# Nanobody variants against a halobacterial output domain

The target was a halobacterial output domain-containing protein from Natrialbaceae, possibly a single domain of it.

Target sequence: MNTEHLEYEWSETPPSIAIIEAIASLENCPSTELGPTHGIVLSDTIDPEALDRLVTTGESVSVAFSVGEYDVKLTEKMLLVRDT

Starting nanobody, numbered sequentially along the chain: QVQLVESGGGLVQAGGSLRLSCAASGRTSSFKTMGWYRQAPGKQRELVAAINSRGRTKYGDFVKGRFTISRGNAKNTVYLQMNSLSVEDTAVYYCAASSYYMQGRGFDNPELYDYWGQGTQVTVSS

All structures and changes in binding described here were predicted by computation, not measured.

## CDR3 along the target's strand

The first candidate put leucine in place of Arg105, in the binder's CDR3 loop, and was a far better predicted binder. Both residues lay against target Lys77 and shared a backbone hydrogen bond with it. Removing a positive charge beside that lysine may have relieved repulsion, although the binder also shifted position. This candidate became the template, the best design so far and the basis for further mutation.

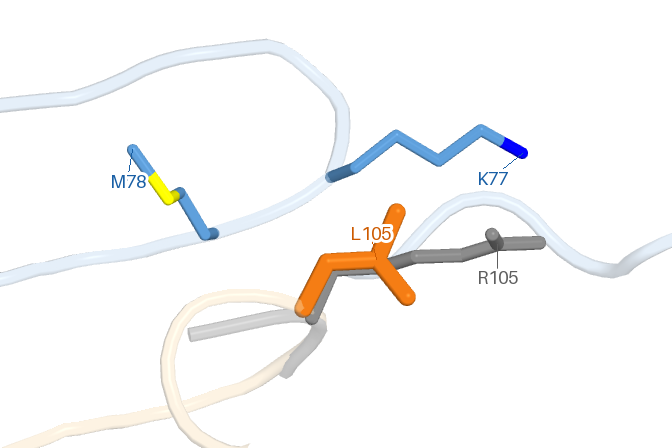
Leucine (orange) in place of binder Arg105 (gray), with target Lys77 and Met78 in blue. Dashes in these pictures mark polar contacts in a single prediction; the text goes by what most predictions agree on, which may be fewer bonds.

Glutamate in place of Tyr100 was strongly disfavored by the calculation. The tyrosine had rested against target Leu80 and Arg82, and without it the binder could not be placed reliably. An acid might seem a natural partner for arginine, but the broad aromatic surface probably mattered more.

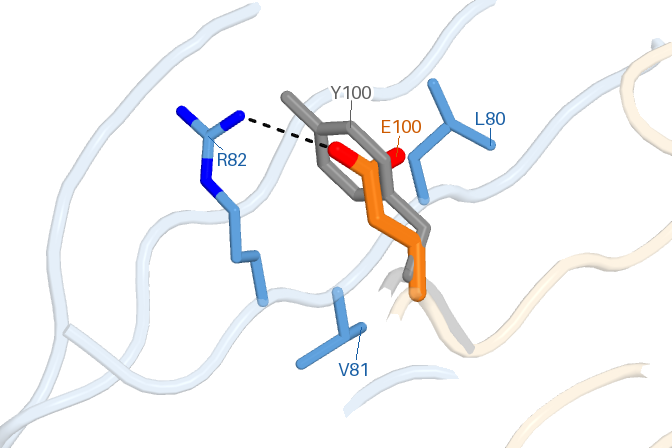
Glutamate in place of binder Tyr100, with target Leu80, Val81 and Arg82.

Tryptophan in place of Tyr101 made a much poorer predicted binder. It kept the tyrosine's contacts with target Ala22, Leu26 and Val81 and also reached Leu79. However, binder Arg54 lost its salt bridge to target Glu21, and binder Gln103 its hydrogen bond to target Glu9, suggesting that the larger ring disturbed the surrounding fit.

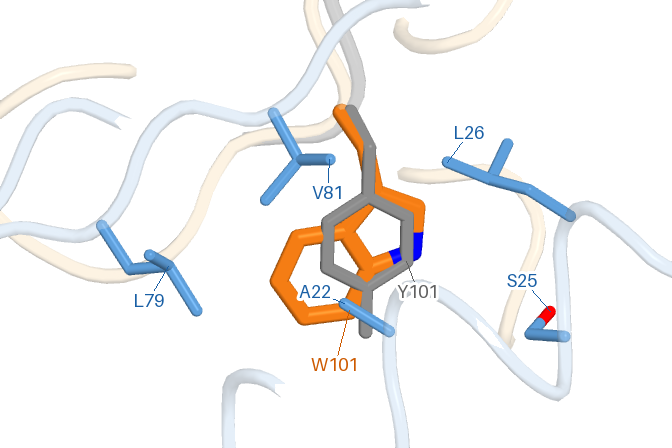
Tryptophan in place of binder Tyr101, with target Ala22, Leu26, Leu79 and Val81.

With valine in place of Gln103, the candidate was heavily disfavored. Valine touched target Leu79 and preserved the backbone hydrogen bond to it, but gave up the glutamine's contact with target Glu9. A short hydrocarbon side chain cannot donate a hydrogen bond as an amide does, which may explain part of the cost.

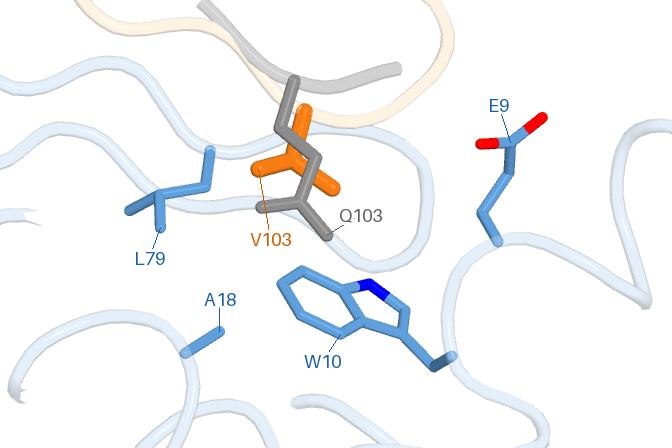
Valine in place of binder Gln103, with target Glu9 and Leu79.

Threonine in place of Met102 gave a far poorer predicted binder, with no dependable model of the complex. Methionine had lain against target Leu80, a nonpolar surface that the shorter, more polar threonine probably covered less well.

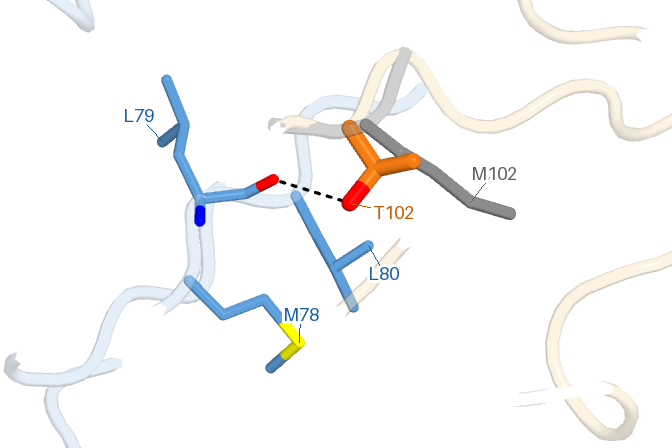
Threonine in place of binder Met102, with target Met78, Leu79 and Leu80.

Isoleucine in place of Gln103 was disfavored, though less than valine. It met target Tyr8 and Leu79 and kept the backbone bond, while the hydrogen bond to target Glu9 and the salt bridge from binder Arg54 disappeared. Its extra nonpolar surface may have offered partial compensation.

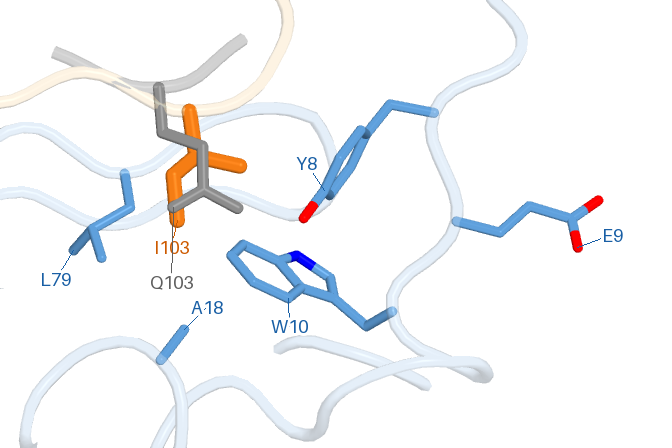
Isoleucine in place of binder Gln103, with target Tyr8, Glu9 and Leu79.

Putting leucine in place of Ser99 produced a poorer predicted binder. Serine had only grazed target Val81 and Arg82, and leucine brushed Val81 alone. The added hydrophobic bulk apparently found nothing to fill, though such faint contacts explained little.

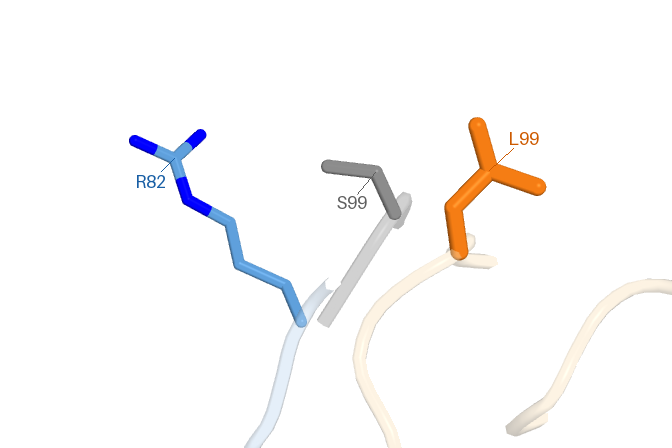
Leucine in place of binder Ser99, with target Arg82.

Phenylalanine in place of Tyr101 was disfavored by the calculation. The ring still met target Ala22, Leu26 and Val81, and the backbone bond to Val81 held, but binder Arg54 lost its salt bridge. Tyrosine's hydroxyl had no identified hydrogen-bond partner on the target, so the local contacts did not explain its advantage.

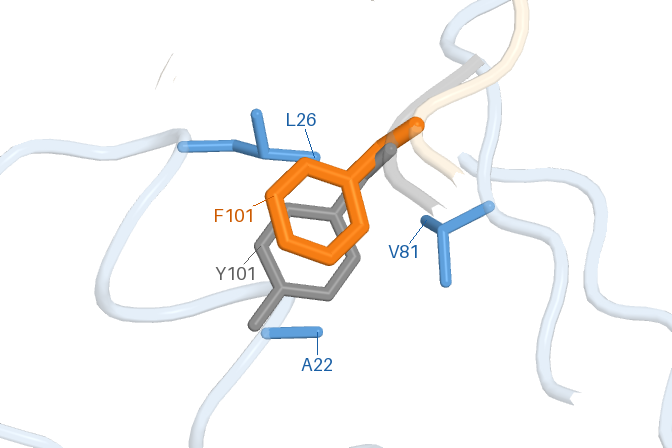
Phenylalanine in place of binder Tyr101, with target Ala22, Leu26 and Val81.

The candidate with tyrosine in place of Gln103 was a much poorer predicted binder. Its ring touched target Glu9, Trp10, Ala18 and Leu79, and it formed a hydrogen bond to target Thr13. The bond to Glu9 was lost, as was binder Arg54's pairing with target Glu21. Broader contact evidently did not amount to a better fit.

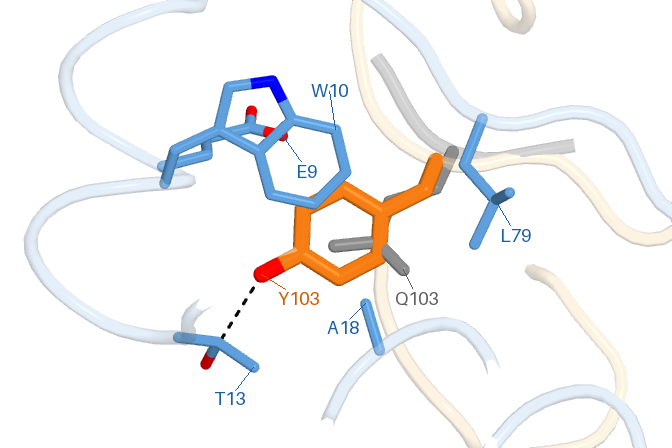
Tyrosine in place of binder Gln103, with target Glu9, Trp10, Thr13, Ala18 and Leu79.

Lysine in place of Gln103 was strongly disfavored. It lay against target Glu9 but, despite the opposite charges, formed no salt bridge to replace the glutamine's hydrogen bond. Binder Arg54 also left target Glu21. New contacts from binder Arg54 to target Ser25 and from binder Tyr100 to target Val81 apparently could not compensate.

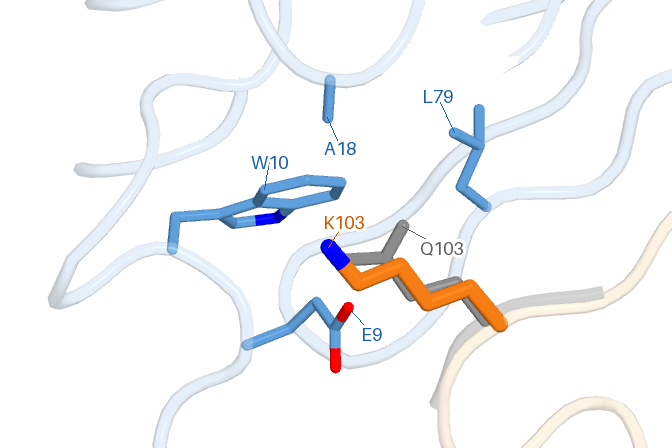
Lysine in place of binder Gln103, with target Glu9 and Leu79.

Serine in place of Gly104 yielded a far poorer predicted binder whose position on the target was uncertain. Glycine had only skimmed target Glu9, Lys77 and Met78. Its value may have been a lack of bulk, or a backbone bend that other residues adopt less easily.

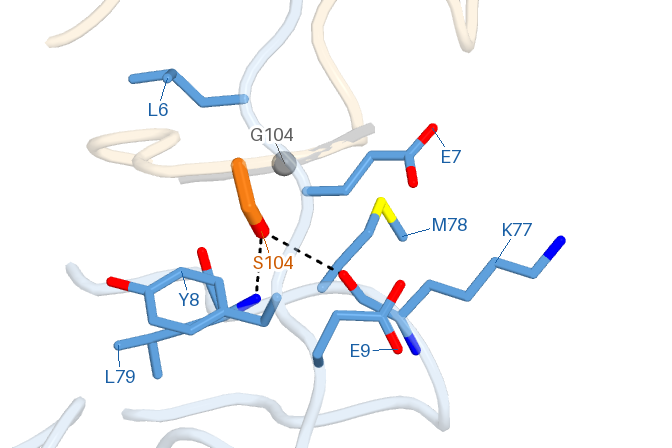
Serine in place of binder Gly104, with target Glu9, Lys77 and Met78.

With tryptophan in place of Gln103, the candidate was disfavored. The ring traded target Glu9 for Trp10, Thr13, Ala18 and Leu79, while binder Tyr101 slid from target Leu26 to Ser25. Tryptophan cost less than tyrosine or valine, so size alone could not explain the preference for glutamine.

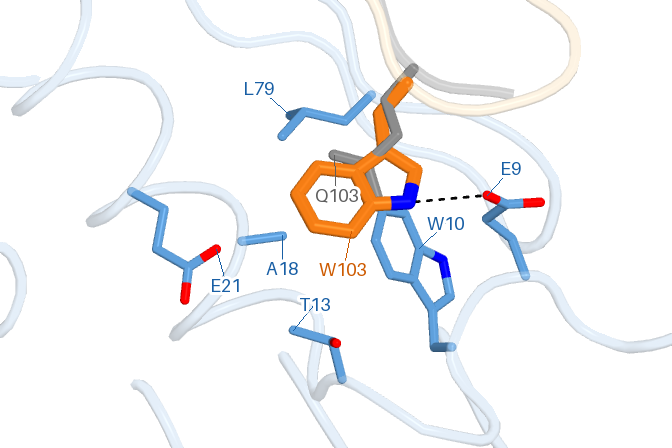
Tryptophan in place of binder Gln103, with target Trp10, Thr13, Ala18 and Leu79.

Glutamate in place of Ser99 made a better predicted binder. Like serine, it had only glancing contact with target Val81 and Arg82, but a negative charge near that arginine may have helped at a distance. Binder Lys32, in CDR1, also regained a salt bridge to target Asp83 seen in the starting design. Glu99 joined Leu105 in the template.

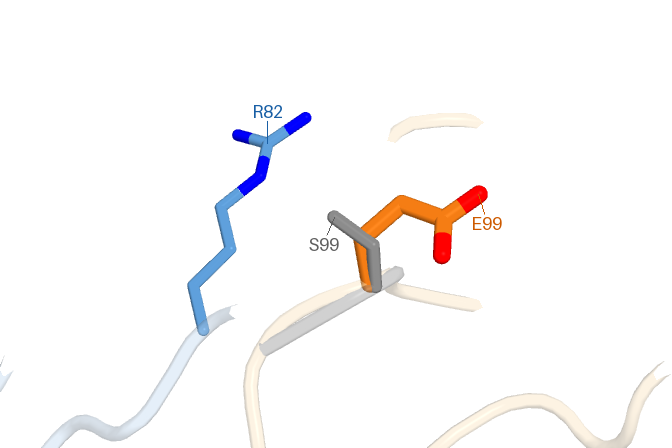
Glutamate in place of binder Ser99, with target Arg82.

## CDR2 beside the target's helix

Asparagine in place of Arg54 was favored by the calculation and carried into the template. It gave up the salt bridge to target Glu21 but stayed against target Ser25, adding a hydrogen bond there that involved the backbone. Elsewhere, binder Tyr100 gained a hydrogen bond to target Arg82, and binder Gln103 met target Trp10. The compact, neutral side chain may have let the whole interface settle more comfortably.

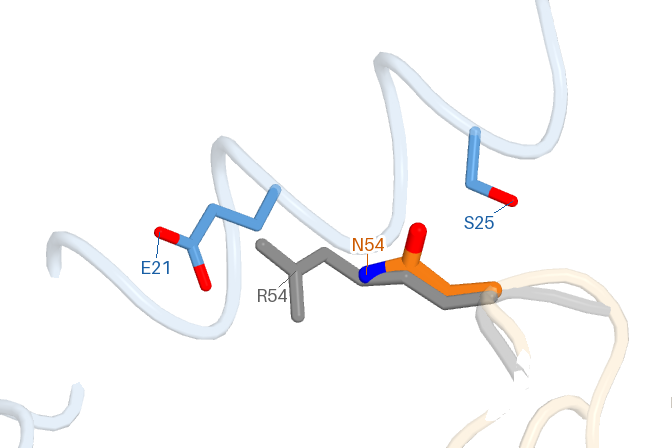
Asparagine in place of binder Arg54, with target Glu21 and Ser25.

## The middle of CDR3, where helix and strand meet

Isoleucine in place of Tyr101 was a far poorer predicted binder than the updated template. It retained target Leu26 and the backbone bond to target Val81, but lost the ring's packing against Ala22 and Val81. Binder Tyr100 picked up Val81 while losing its bond to target Arg82. The branched side chain seemed too short to span helix and strand.

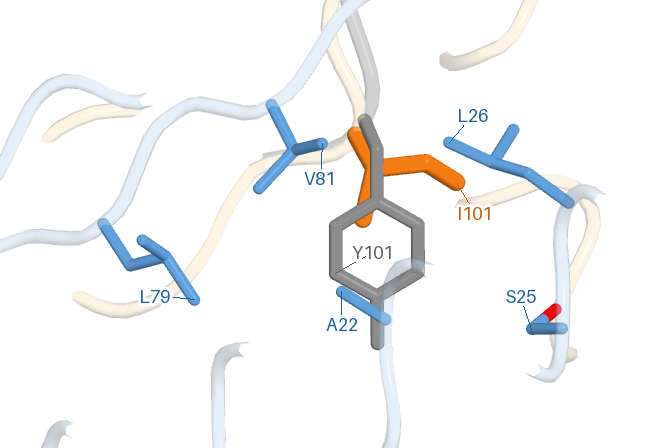
Isoleucine in place of binder Tyr101, with target Ala22, Leu26 and Val81.

Isoleucine in place of Met102 left predicted binding about the same. Both residues leaned on target Leu80, suggesting that a nonpolar side chain of similar volume could do the same job. The template kept methionine.

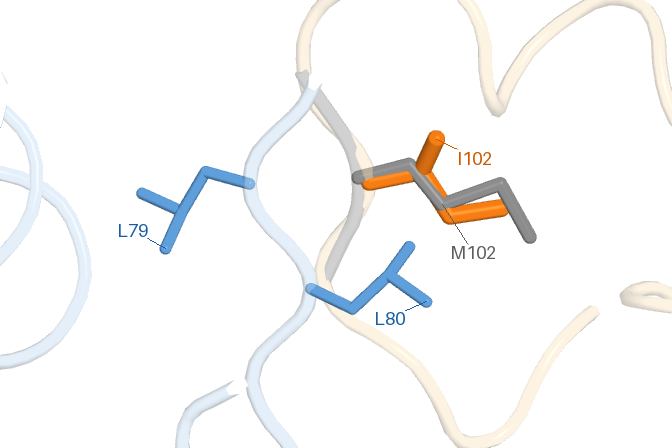
Isoleucine in place of binder Met102, with target Leu79 and Leu80.

Valine in place of Tyr101 was heavily disfavored. The backbone bond survived, but the packing shrank to target Leu26 alone, again pointing to insufficient reach. Binder Lys32 also lost its salt bridge to target Asp83, and binder Tyr100 its hydrogen bond to target Arg82.

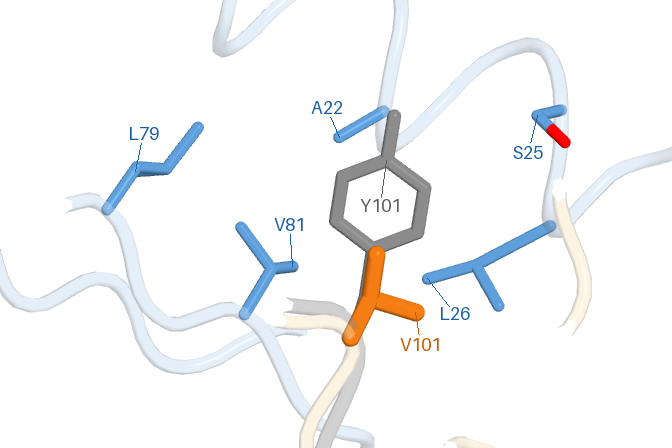
Valine in place of binder Tyr101, with target Ala22, Leu26 and Val81.

Tyrosine in place of Met102 gave a much poorer predicted binder, and no trustworthy arrangement of the complex emerged. The spot beside target Leu80 had accepted methionine and isoleucine, so a rigid ring with a polar tip was probably a poor match.

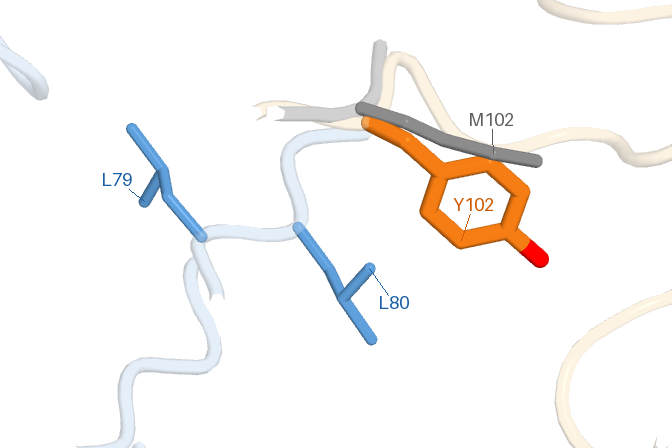
Tyrosine in place of binder Met102, with target Leu79 and Leu80.

The candidate carrying asparagine in place of Tyr101 was strongly disfavored and could not be positioned with confidence. A small polar amide was presumably ill suited to the nonpolar patch of target Ala22, Leu26 and Val81 that the ring had covered.

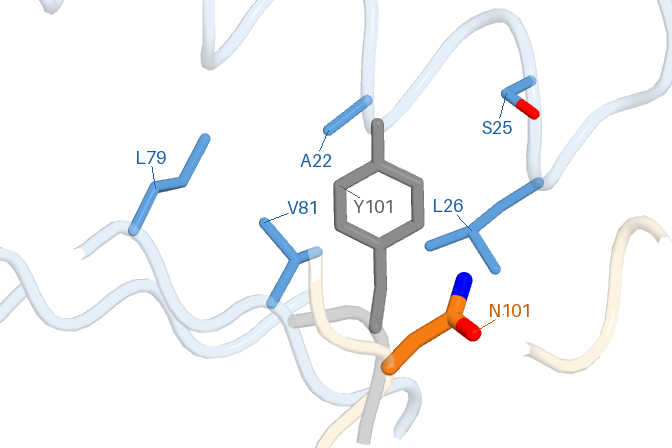
Asparagine in place of binder Tyr101, with target Ala22, Leu26 and Val81.

## The interface as a whole

The best design combined leucine in place of Arg105, glutamate in place of Ser99 and asparagine in place of Arg54. It was a far better predicted binder than the starting nanobody, and its interface was modelled with confidence.

Final sequence: QVQLVESGGGLVQAGGSLRLSCAASGRTSSFKTMGWYRQAPGKQRELVAAINSNGRTKYGDFVKGRFTISRGNAKNTVYLQMNSLSVEDTAVYYCAASEYYMQGLGFDNPELYDYWGQGTQVTVSS

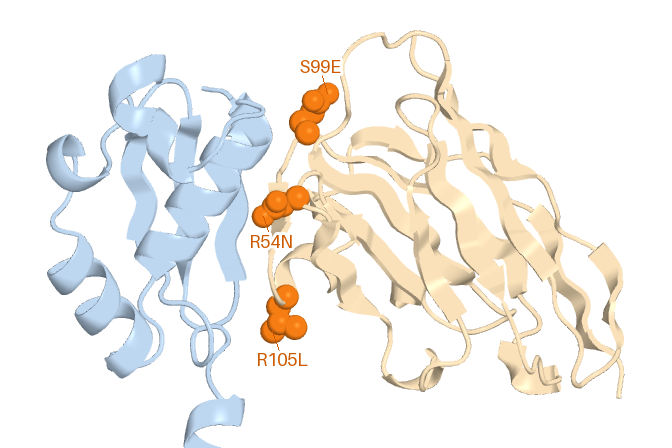
The final complex, with the target in pale blue, the binder in pale orange and side chains that differ from the start as orange spheres.

The predictions favored a binder whose CDR3 ran along the target's strand, with backbone hydrogen bonds from positions 101, 103 and 105 to target Val81, Leu79 and Lys77. Those bonds alone were not enough, since many poorer candidates kept them. The preferred side chains were tyrosine at 100 over target Leu80 and Arg82, tyrosine at 101 bridging helix and strand, and a medium-sized nonpolar residue at 102. Glutamine at 103 outperformed every replacement tried, and glycine was much preferred to serine at 104.

Around this core, the calculation favored uncharged leucine at 105 beside target Lys77, an acid at 99 near target Arg82, and a small neutral amide at 54 against target Ser25. Binder Lys32, Ser53 and Leu112 also contacted the target but were never varied. The predictions argued against shrinking or enlarging the ring at 101, putting an acid at 100 or a hydroxyl-bearing residue at 102, and adding local contacts at the expense of the wider fit.